# Mutating an antibody Fv against a plant telomere length regulation protein domain

The target is the telomere length regulation protein conserved domain-containing protein from Mesangiospermae, possibly just one domain of it.

Target sequence: MKCIAMHPEASAVAPALLDMIRSRAVSHHPEAYVRRSVLFAASCILIALHPSYVASSLIEGNQDVSTGLEWIRTWALHVAETDPDTECTSMAMTCLRLHSEMALQTSRALESADHSKA

Starting Fv, numbered sequentially along each chain: VH: QVQLVESGGGVVQPGRSLRLSCASSGFTFSSVGMHWVRQPPGKGLEWVAFISYDGSNKYYSDSVKGRFTISRDNSKNTVYLQMNSLRAEDTALYYCARNGEGGGRRNRIGYWGQGTLVTVSS VL: EIVLTQSPSSLSASVQDRVTITCRASQVVQIFLAWFQQKPGKAPKLLIYAADILQSGVPSRFRGSGSGTDFTLTISSLQPEDFATYYCQQYYSYVWTFGGGTKVDIK

Modelled complex:
């Protein structure tokens, strides 16, 4: 299972990728290797997304990306709490760490945009 | 509806042993992890031990490692704490506690019993 | 072991005051931080888990925030039933630890 190639342009397709991840996650597949592949994909988009893109989306009043990211956080937390597969829970922990780093960097980007607006 | 009832506490001399039990009901016992947490009189909370839903993983605080053993019997919905080589500093109210739903180890403590008192004194 | 340091250790407040309690971890715990309330003679009660998620049945005046090492519990408008001791607890490591507690007394 390899990360989808995350190019500098990954941010432009982020809403579609987040929707795809959510769609596959809600199936709650009985096979652990399938659930692990969805967790891996979620981590890949969190690595590839640029925090300034997320911040720009919010400044423009578009909340699609931030809503998708919050859904991933909630889902990964549920996996860490409930999934019996230890690799799934380990991958969920990685996903949550990446989400926290994204949220921090997005907050910094929003601050920078606010000051330049001033 | 969730009930956790601890028993087995009492007064014992240092160096002796006690076994605590925690009988549970109102949930699927075999699907959640369980903790023992203690509180010395007038003091704060101290985590003691954890056992995973299936008993395959056990963790202990450094203060009890090597002296205490956590175990569970899923057929009886009961978790146990075997306490050996007891010391005065083990005096506390011992709580049984369960995780939230799910078999993950990194889960919050969602429910607590009312505790059983262990007093270790000469 | 991950040490959790709560501040303040005690405080006095009036009904309707805004109360803020902090918890600092000696190592990163991500979001795996819970808050408990304990009244005298009673077992602890879960208020907040995953840093900011309100447990079912807990009033919305309780709010958790933070990630990493620095966490805050806020009570937006203190009520008479909120006078208790509050503990933070990390569940990031498999050696769970509690903070030293913060006692909230009536002024």
């Amino acid at each position: 299972m390899k990360c989808i190639a995350m190019h500098p342009e990954a941010s432009a397709v982020a809403p579609a990728l987040l929707d795809m991840i959510r769609s596959r996650a809600v199936s709650h597949h009985p096979e652990a290797y399938v659930r692990r592949s969805v967790l891996f994909a979620a981590s890949c988009i969190l690595i590839a997304l640029h925090p300034s893109y997320v911040a720009s989306s919010l400044i423009e009043g578009n909340q699609d990306v931030s809503t998708g990211l919050e859904w991933i956080r909630t889902w990964a937390l549920h996996v860490a709490e409930t999934d019996p597969d230890t690799e799934c829970t380990s991958m969920a922990m990685t996903c949550l760490r990446l989400h926290s780093e994204m949220a921090l960097q997005t907050s910094r980007a929003l601050e920078s945009a606010d000051h330049s607006k001033a | 509806q969730v009930q956790l009832v601890e028993s087995g506490g009492g007064v014992v001399q240092p160096g002796r042993s006690l076994r605590l039990s925690c009988a549970s009901s109102g949930f699927t016992f075999s699907s959640v992890g369980m903790h023992w947490v203690r509180q010395p009189p007038g003091k704060g909370l101290e985590w003691v031990a954890f056992i995973s839903y299936d008993g395959s993983n056990k963790y202990y605080s450094d203060s009890v490692k090597g002296r205490f053993t956590i175990s569970r019997d899923n057929s009886k919905n009961t978790v146990y704490l075997q306490m050996n080589s007891l010391r005065a500093e083990d005096t506390a109210l011992y709580y049984c506690a369960r995780n939230g739903e799910g078999g993950g180890r990194r889960n919050r403590i969602g429910y607590w019993g009312q505790g059983t008192l262990v007093t270790v004194s000469s | 072991e991950i040490v959790l340091t709560q501040s303040p250790s005690s405080l006095s407040a009036s009904v309707q005051d805004r109360v803020t309690i902090t918890c600092r971890a000696s190592q990163v715990v991500q979001i795996f931080l819970a808050w408990f309330q304990q009244k005298p003679g009673k077992a602890p009660k879960l208020l907040i888990y995953a840093a900011d998620i309100l447990q079912s049945g807990v009033p919305s005046r309780f709010r958790g925030s933070g990630s990493g090492t620095d966490f805050t519990l806020t009570i937006s408008s203190l009520q008479p039933e909120d006078f208790a001791t509050y503990y933070c607890q990390q569940y990031y490591s498999y050696v769970w630890t509690f903070g030293g507690g913060t006692k909230v007394d009536i002024k």

All structures here, and all judgments of whether binding rises or falls, are computed rather than measured.

## Trial 1: VH G103N, VH N107A, VL I31F

In the starting design, our first template, VH N107 packs against target E81 and hydrogen-bonds to its backbone. VH G103 grazes target E81 and T82, while VL I31 brushes target L77, L96 and S100.

With these three mutations, the predicted grip loosens. The variant has no reliable pose, so we have no new contacts to read. Alanine cannot make the asparagine's side-chain hydrogen bond, but the added bulk at the other two sites could equally matter.

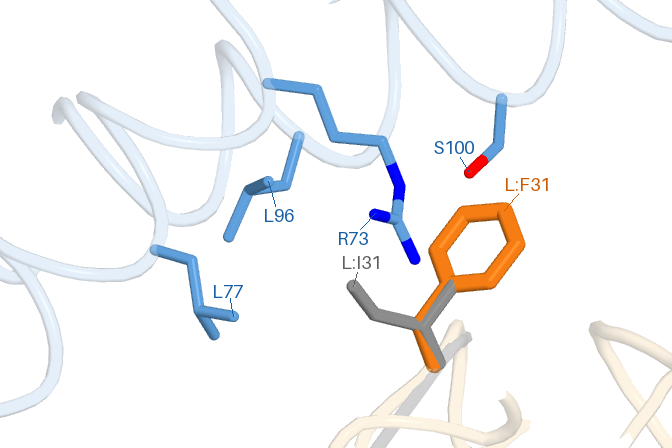
VL I31F overlaid on the template pose near target R73, L77, L96 and S100, with the old side chain gray, the new one orange and the target blue. In every panel, a dashed line is a polar contact in that particular model; only those that persist from model to model count as bonds in the text.

## Trial 2: VL F32L, VL A50G

VL F32, in CDR-L1, rests on target M93 and L96. VL A50, in CDR-L2, lies against target L77.

Predicted affinity is higher, and this variant becomes the template. VL L32 packs on target L77 and M93, while VL G50 only skims target R73 and L77. Elsewhere, VL I31 settles against target L77, VL Y91 hydrogen-bonds to target E81, and VH G104 gains a backbone hydrogen bond with target T82. Trimming the two side chains together may let the Fv sit closer to the helix.

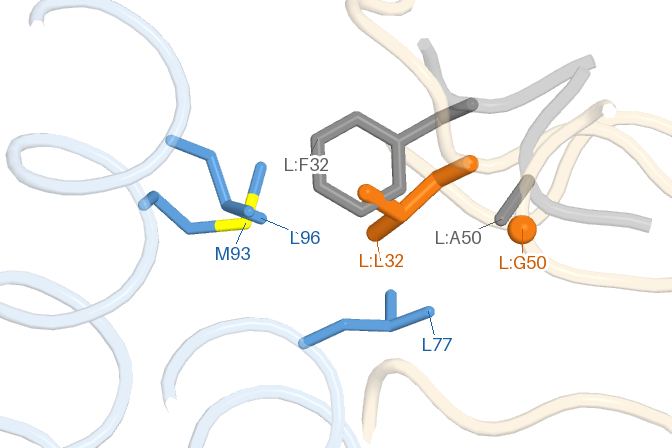
VL F32L and A50G with target L77, M93 and L96.

## Trial 3: VH Y53F, VH G103D, VL Y91F

VH Y53 leans on target P84, and VH G103 shares a backbone hydrogen bond with target T82. VL Y91 both packs against and hydrogen-bonds to target E81.

Modelled binding suffers badly, and no convincing pose emerges. Phenylalanine lacks the hydroxyl that VL Y91 offered the glutamate, and the aspartate brings negative charge toward an already acidic patch. Either could contribute.

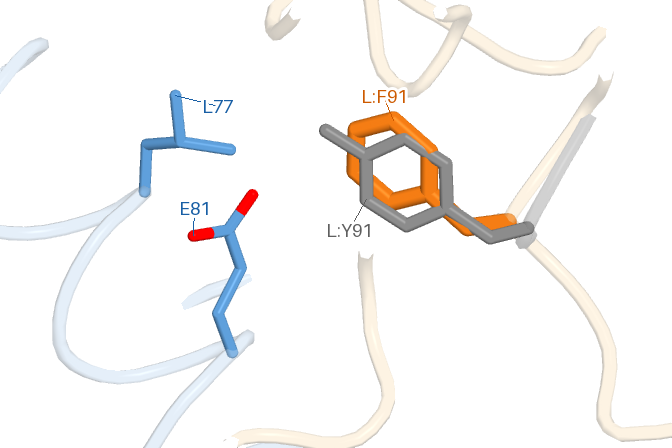
VL Y91F overlaid on the template pose beside target L77 and E81.

## Trial 4: VL L32V, VL I53A, VL Y91D

VL L32 covers target L77 and M93, VL I53 just reaches target L77, and VL Y91 holds target E81.

These mutations are predicted to weaken binding greatly, leaving the placement of the Fv uncertain. I suspect both the lost hydrophobic surface and repulsion between the new aspartate and target E81.

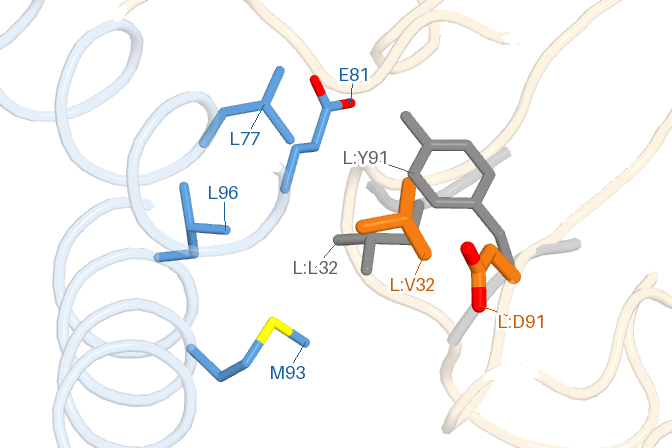
VL L32V and Y91D overlaid on the template pose with target L77, E81, M93 and L96.

## Trial 5: VH G104H, VH N107V, VL L32F

In CDR-H3, VH G104 makes backbone hydrogen bonds with target E81 and T82, and VH N107 bonds to the backbone of target E81. VL L32 sits on target L77 and M93.

The computed grip becomes much looser, with no trustworthy pose. The starting design accommodated VL F32, so suspicion falls more on the VH mutations, which may distort the glycine-rich loop.

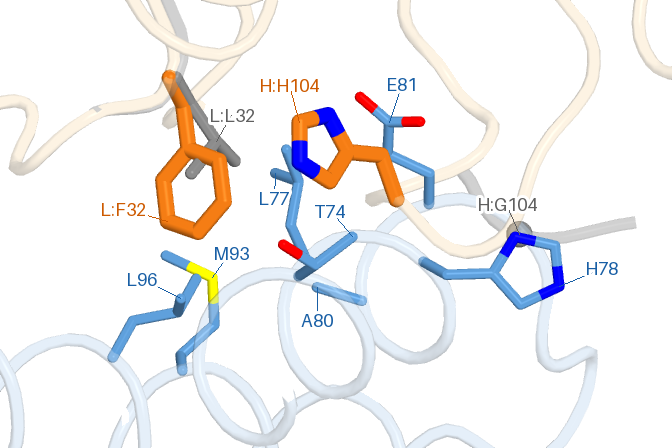
VH G104H and VL L32F overlaid on the template pose among target T74, L77, H78, A80, E81, M93 and L96.

## Trial 6: VH R105F, VH N107G, VL Y91H

VH R105 has only glancing contact with target E81 and T86. VH N107 and VL Y91 each pack on target E81 and hydrogen-bond to it.

Expected affinity rises, giving a new template. VH F105 packs on target T86 and VL H91 on target E81, which VH G107 hardly touches. VH R108 gains packing and a backbone hydrogen bond with target E81, and VH E101 bonds to target H78. Meanwhile, VH G103 and G104 lose their bonds to target T82. The new glycine may let CDR-H3 resettle, although no mutation is tested alone.

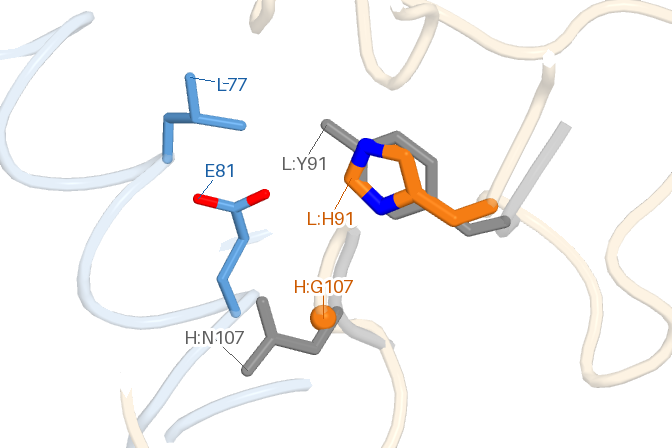
VL Y91H and VH N107G beside target L77 and E81.

## Trial 7: VH G100A, VH G104N, VL L32F

VH G100 has no lasting target contact, and VH G104 now only brushes target E81 and T82. VL L32 still lies on target L77 and M93.

Predicted binding improves, and all three mutations enter the template. The restored VL F32 spans target L77, A80, M93 and L96, a hydrophobic patch that plausibly suits a broad ring. VH N104 grazes target E81, D83 and P84, while VH A100 stays clear. VH E101 gains packing on target T82, and VH R106 on target A80. Since VL L32 belonged to an earlier gain, the preference there probably depends on its surroundings.

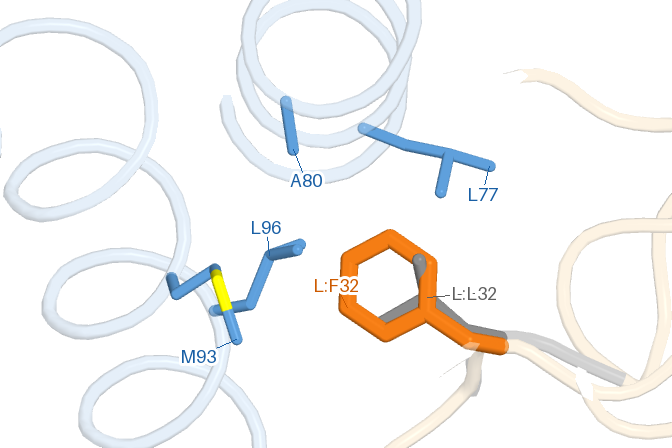
VL L32F with target L77, A80, M93 and L96.

## Trial 8: VH G107N, VL I31L

VH G107 lies lightly against target E81, and VL I31 packs on target L77 and L96.

The pair sharply weakens computed binding, and the pose is unresolved. Asparagine served in earlier templates but may no longer fit the remodelled loop. Alternatively, leucine's different branching may fit the hydrophobic patch poorly.

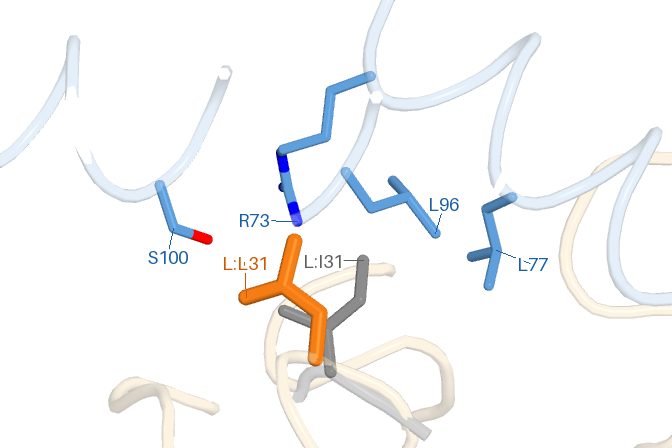
VL I31L overlaid on the template pose near target R73, L77, L96 and S100.

## Trial 9: VH S31K, VL W96H

Neither VH S31, in CDR-H1, nor VL W96, in CDR-L3, touches the target consistently.

Altered this way, the Fv is predicted to grip more tightly, and it becomes the template. The new residues make no steady contact either, so the contacts do not explain the gain.

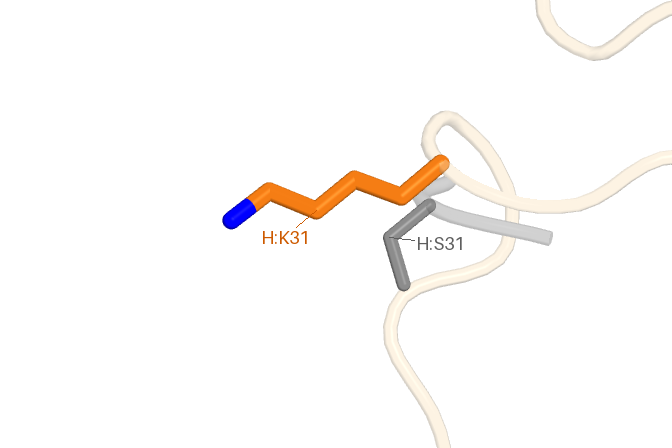
VH S31K, with no target residue near enough to draw.

## Trial 10: VH G107S, VL I53T

VH G107 skims target E81, while VL I53 skims target R73 and L77.

Modelled affinity is lower than the template's. VH S107 packs on target E81, and VH R108 regains a backbone hydrogen bond there. However, VH N104 loses a bond to the target D83 backbone that the current template makes, and VL T53 no longer reaches target L77. Those losses may outweigh the gains.

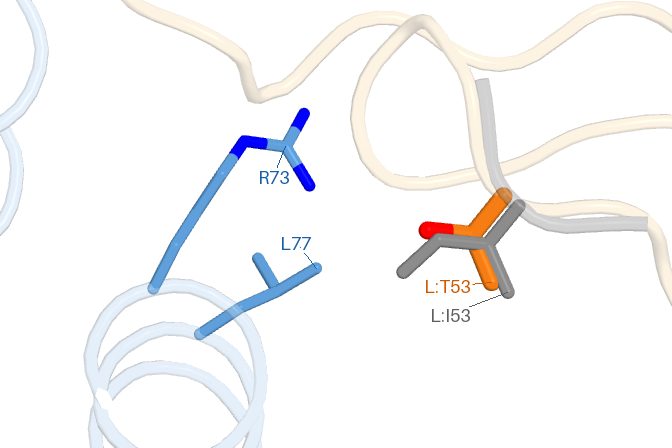
VL I53T near target R73 and L77.

## Trial 11: VH E101Y, VH R106M, VL Q30V

VH E101 rests on target T82, and VH R106 on target A80 and M93. VL Q30 hydrogen-bonds to the backbone of target M93.

Here predicted binding suffers heavily. VH M106 keeps both packing partners, but VH Y101 only grazes target E81 and T82. VL V30 trades the hydrogen bond for packing on target L96 and R97, and VH N104 gains a bond to the target A80 backbone. Nonpolar bulk seems a poor substitute for these polar residues, and losing the arginine's charge near acidic target residues may also hurt.

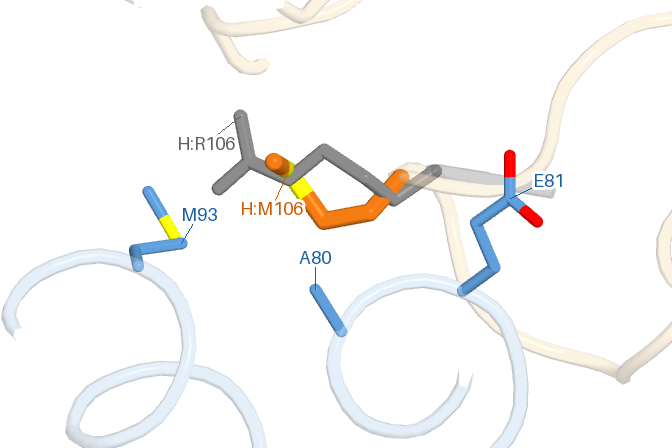
VH R106M with target A80, E81 and M93.

## Trial 12: VL G50D, VL Y92L

VL G50 sits just within reach of target R73 and L77, and VL Y92 packs on target M93.

These mutations greatly weaken expected binding and yield no dependable pose. Aspartate may crowd target L77 and repel target E81, while leucine gives up an aromatic ring, a favorable partner for methionine.

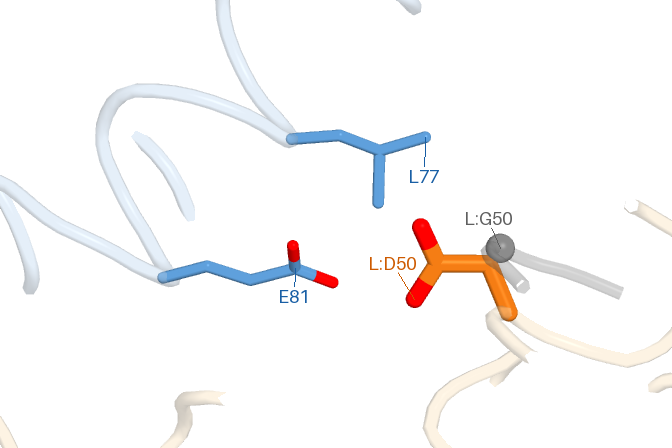
VL G50D overlaid on the template pose beside target L77 and E81.

## Trial 13: VH R106K, VL H91Y

VH R106 packs on target A80 and M93, whereas VL H91 now scarcely meets target E81.

The modelled grip loosens. VL Y91 recovers its packing and hydrogen bond with target E81, but VH K106 retains only target M93. Lysine keeps the charge, so the arginine's shape may matter, unless the tyrosine is responsible.

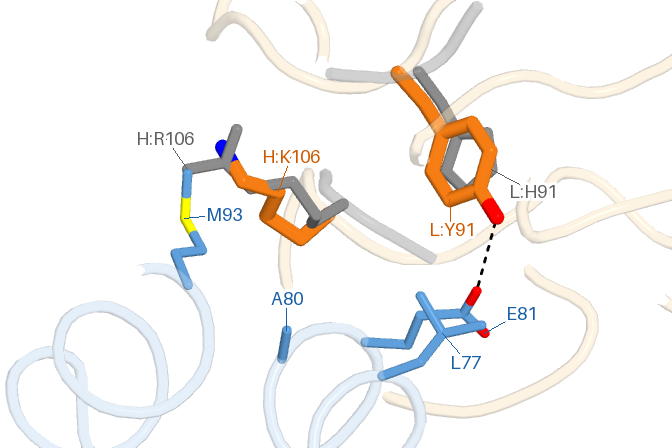
VH R106K and VL H91Y with target L77, A80, E81 and M93.

## Trial 14: VH N104H, VL H91Y

VH N104 hydrogen-bonds to the backbone of target D83, and VL H91 brushes target E81.

Predicted affinity is lower, so the template stands. VL Y91 again bonds to target E81, but VH H104 merely grazes target D83 and P84, and VH R106 loses target A80. That last loss accompanies VL H91Y in both trials, suggesting that the tyrosine displaces the arginine in this template.

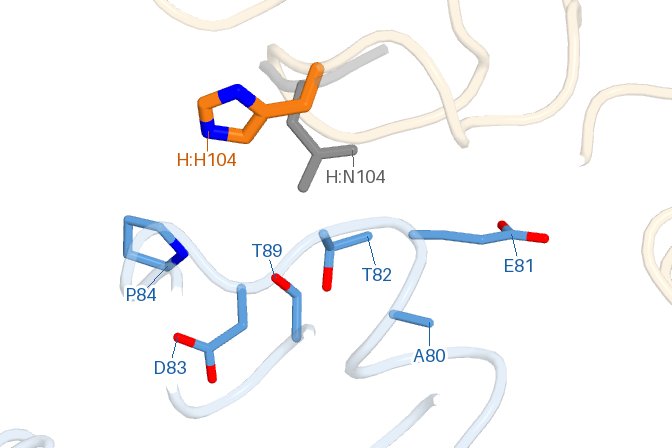
VH N104H among target A80, E81, T82, D83, P84 and T89.

## What the predictions favor

The best design is the trial 9 variant, with a confidently modelled interface and far better predicted binding than the start. It carries VH S31K, G100A, G104N, R105F and N107G, with VL A50G, Y91H and W96H.

Final sequence: VH: QVQLVESGGGVVQPGRSLRLSCASSGFTFSKVGMHWVRQPPGKGLEWVAFISYDGSNKYYSDSVKGRFTISRDNSKNTVYLQMNSLRAEDTALYYCARNAEGGNFRGRIGYWGQGTLVTVSS VL: EIVLTQSPSSLSASVQDRVTITCRASQVVQIFLAWFQQKPGKAPKLLIYGADILQSGVPSRFRGSGSGTDFTLTISSLQPEDFATYYCQQHYSYVHTFGGGTKVDIK

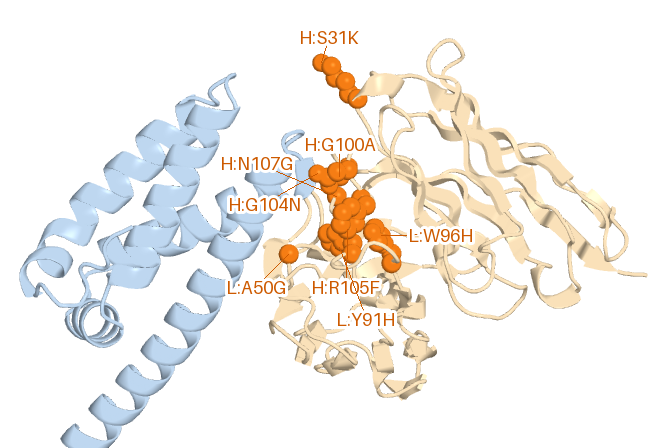
The final complex, with the target pale blue, the Fv pale orange and side chains that differ from the start as orange spheres.

The predictions favor hydrophobic and aromatic cover for the helical patch of target L77, A80, M93 and L96. VL I31, F32, Y92 and framework Y49 supply it, helped by the long side chain of VH R106.

Around that patch they favor complementary charges, with VH R108 against target E81 and VL D52 against target R73. The amides of VH N104 and VL Q30 bond to the backbones of target D83 and M93, and VH E101 rests on target T82.

In the final setting, the models prefer glycine at VH 107 and VL 50, and histidine over tyrosine at VL 91, despite tyrosine's extra hydrogen bond. They argue against new acidic residues near target E81, histidine at VH 104 and replacing VL I31. Every trial combines mutations, so these single-position preferences remain inferences.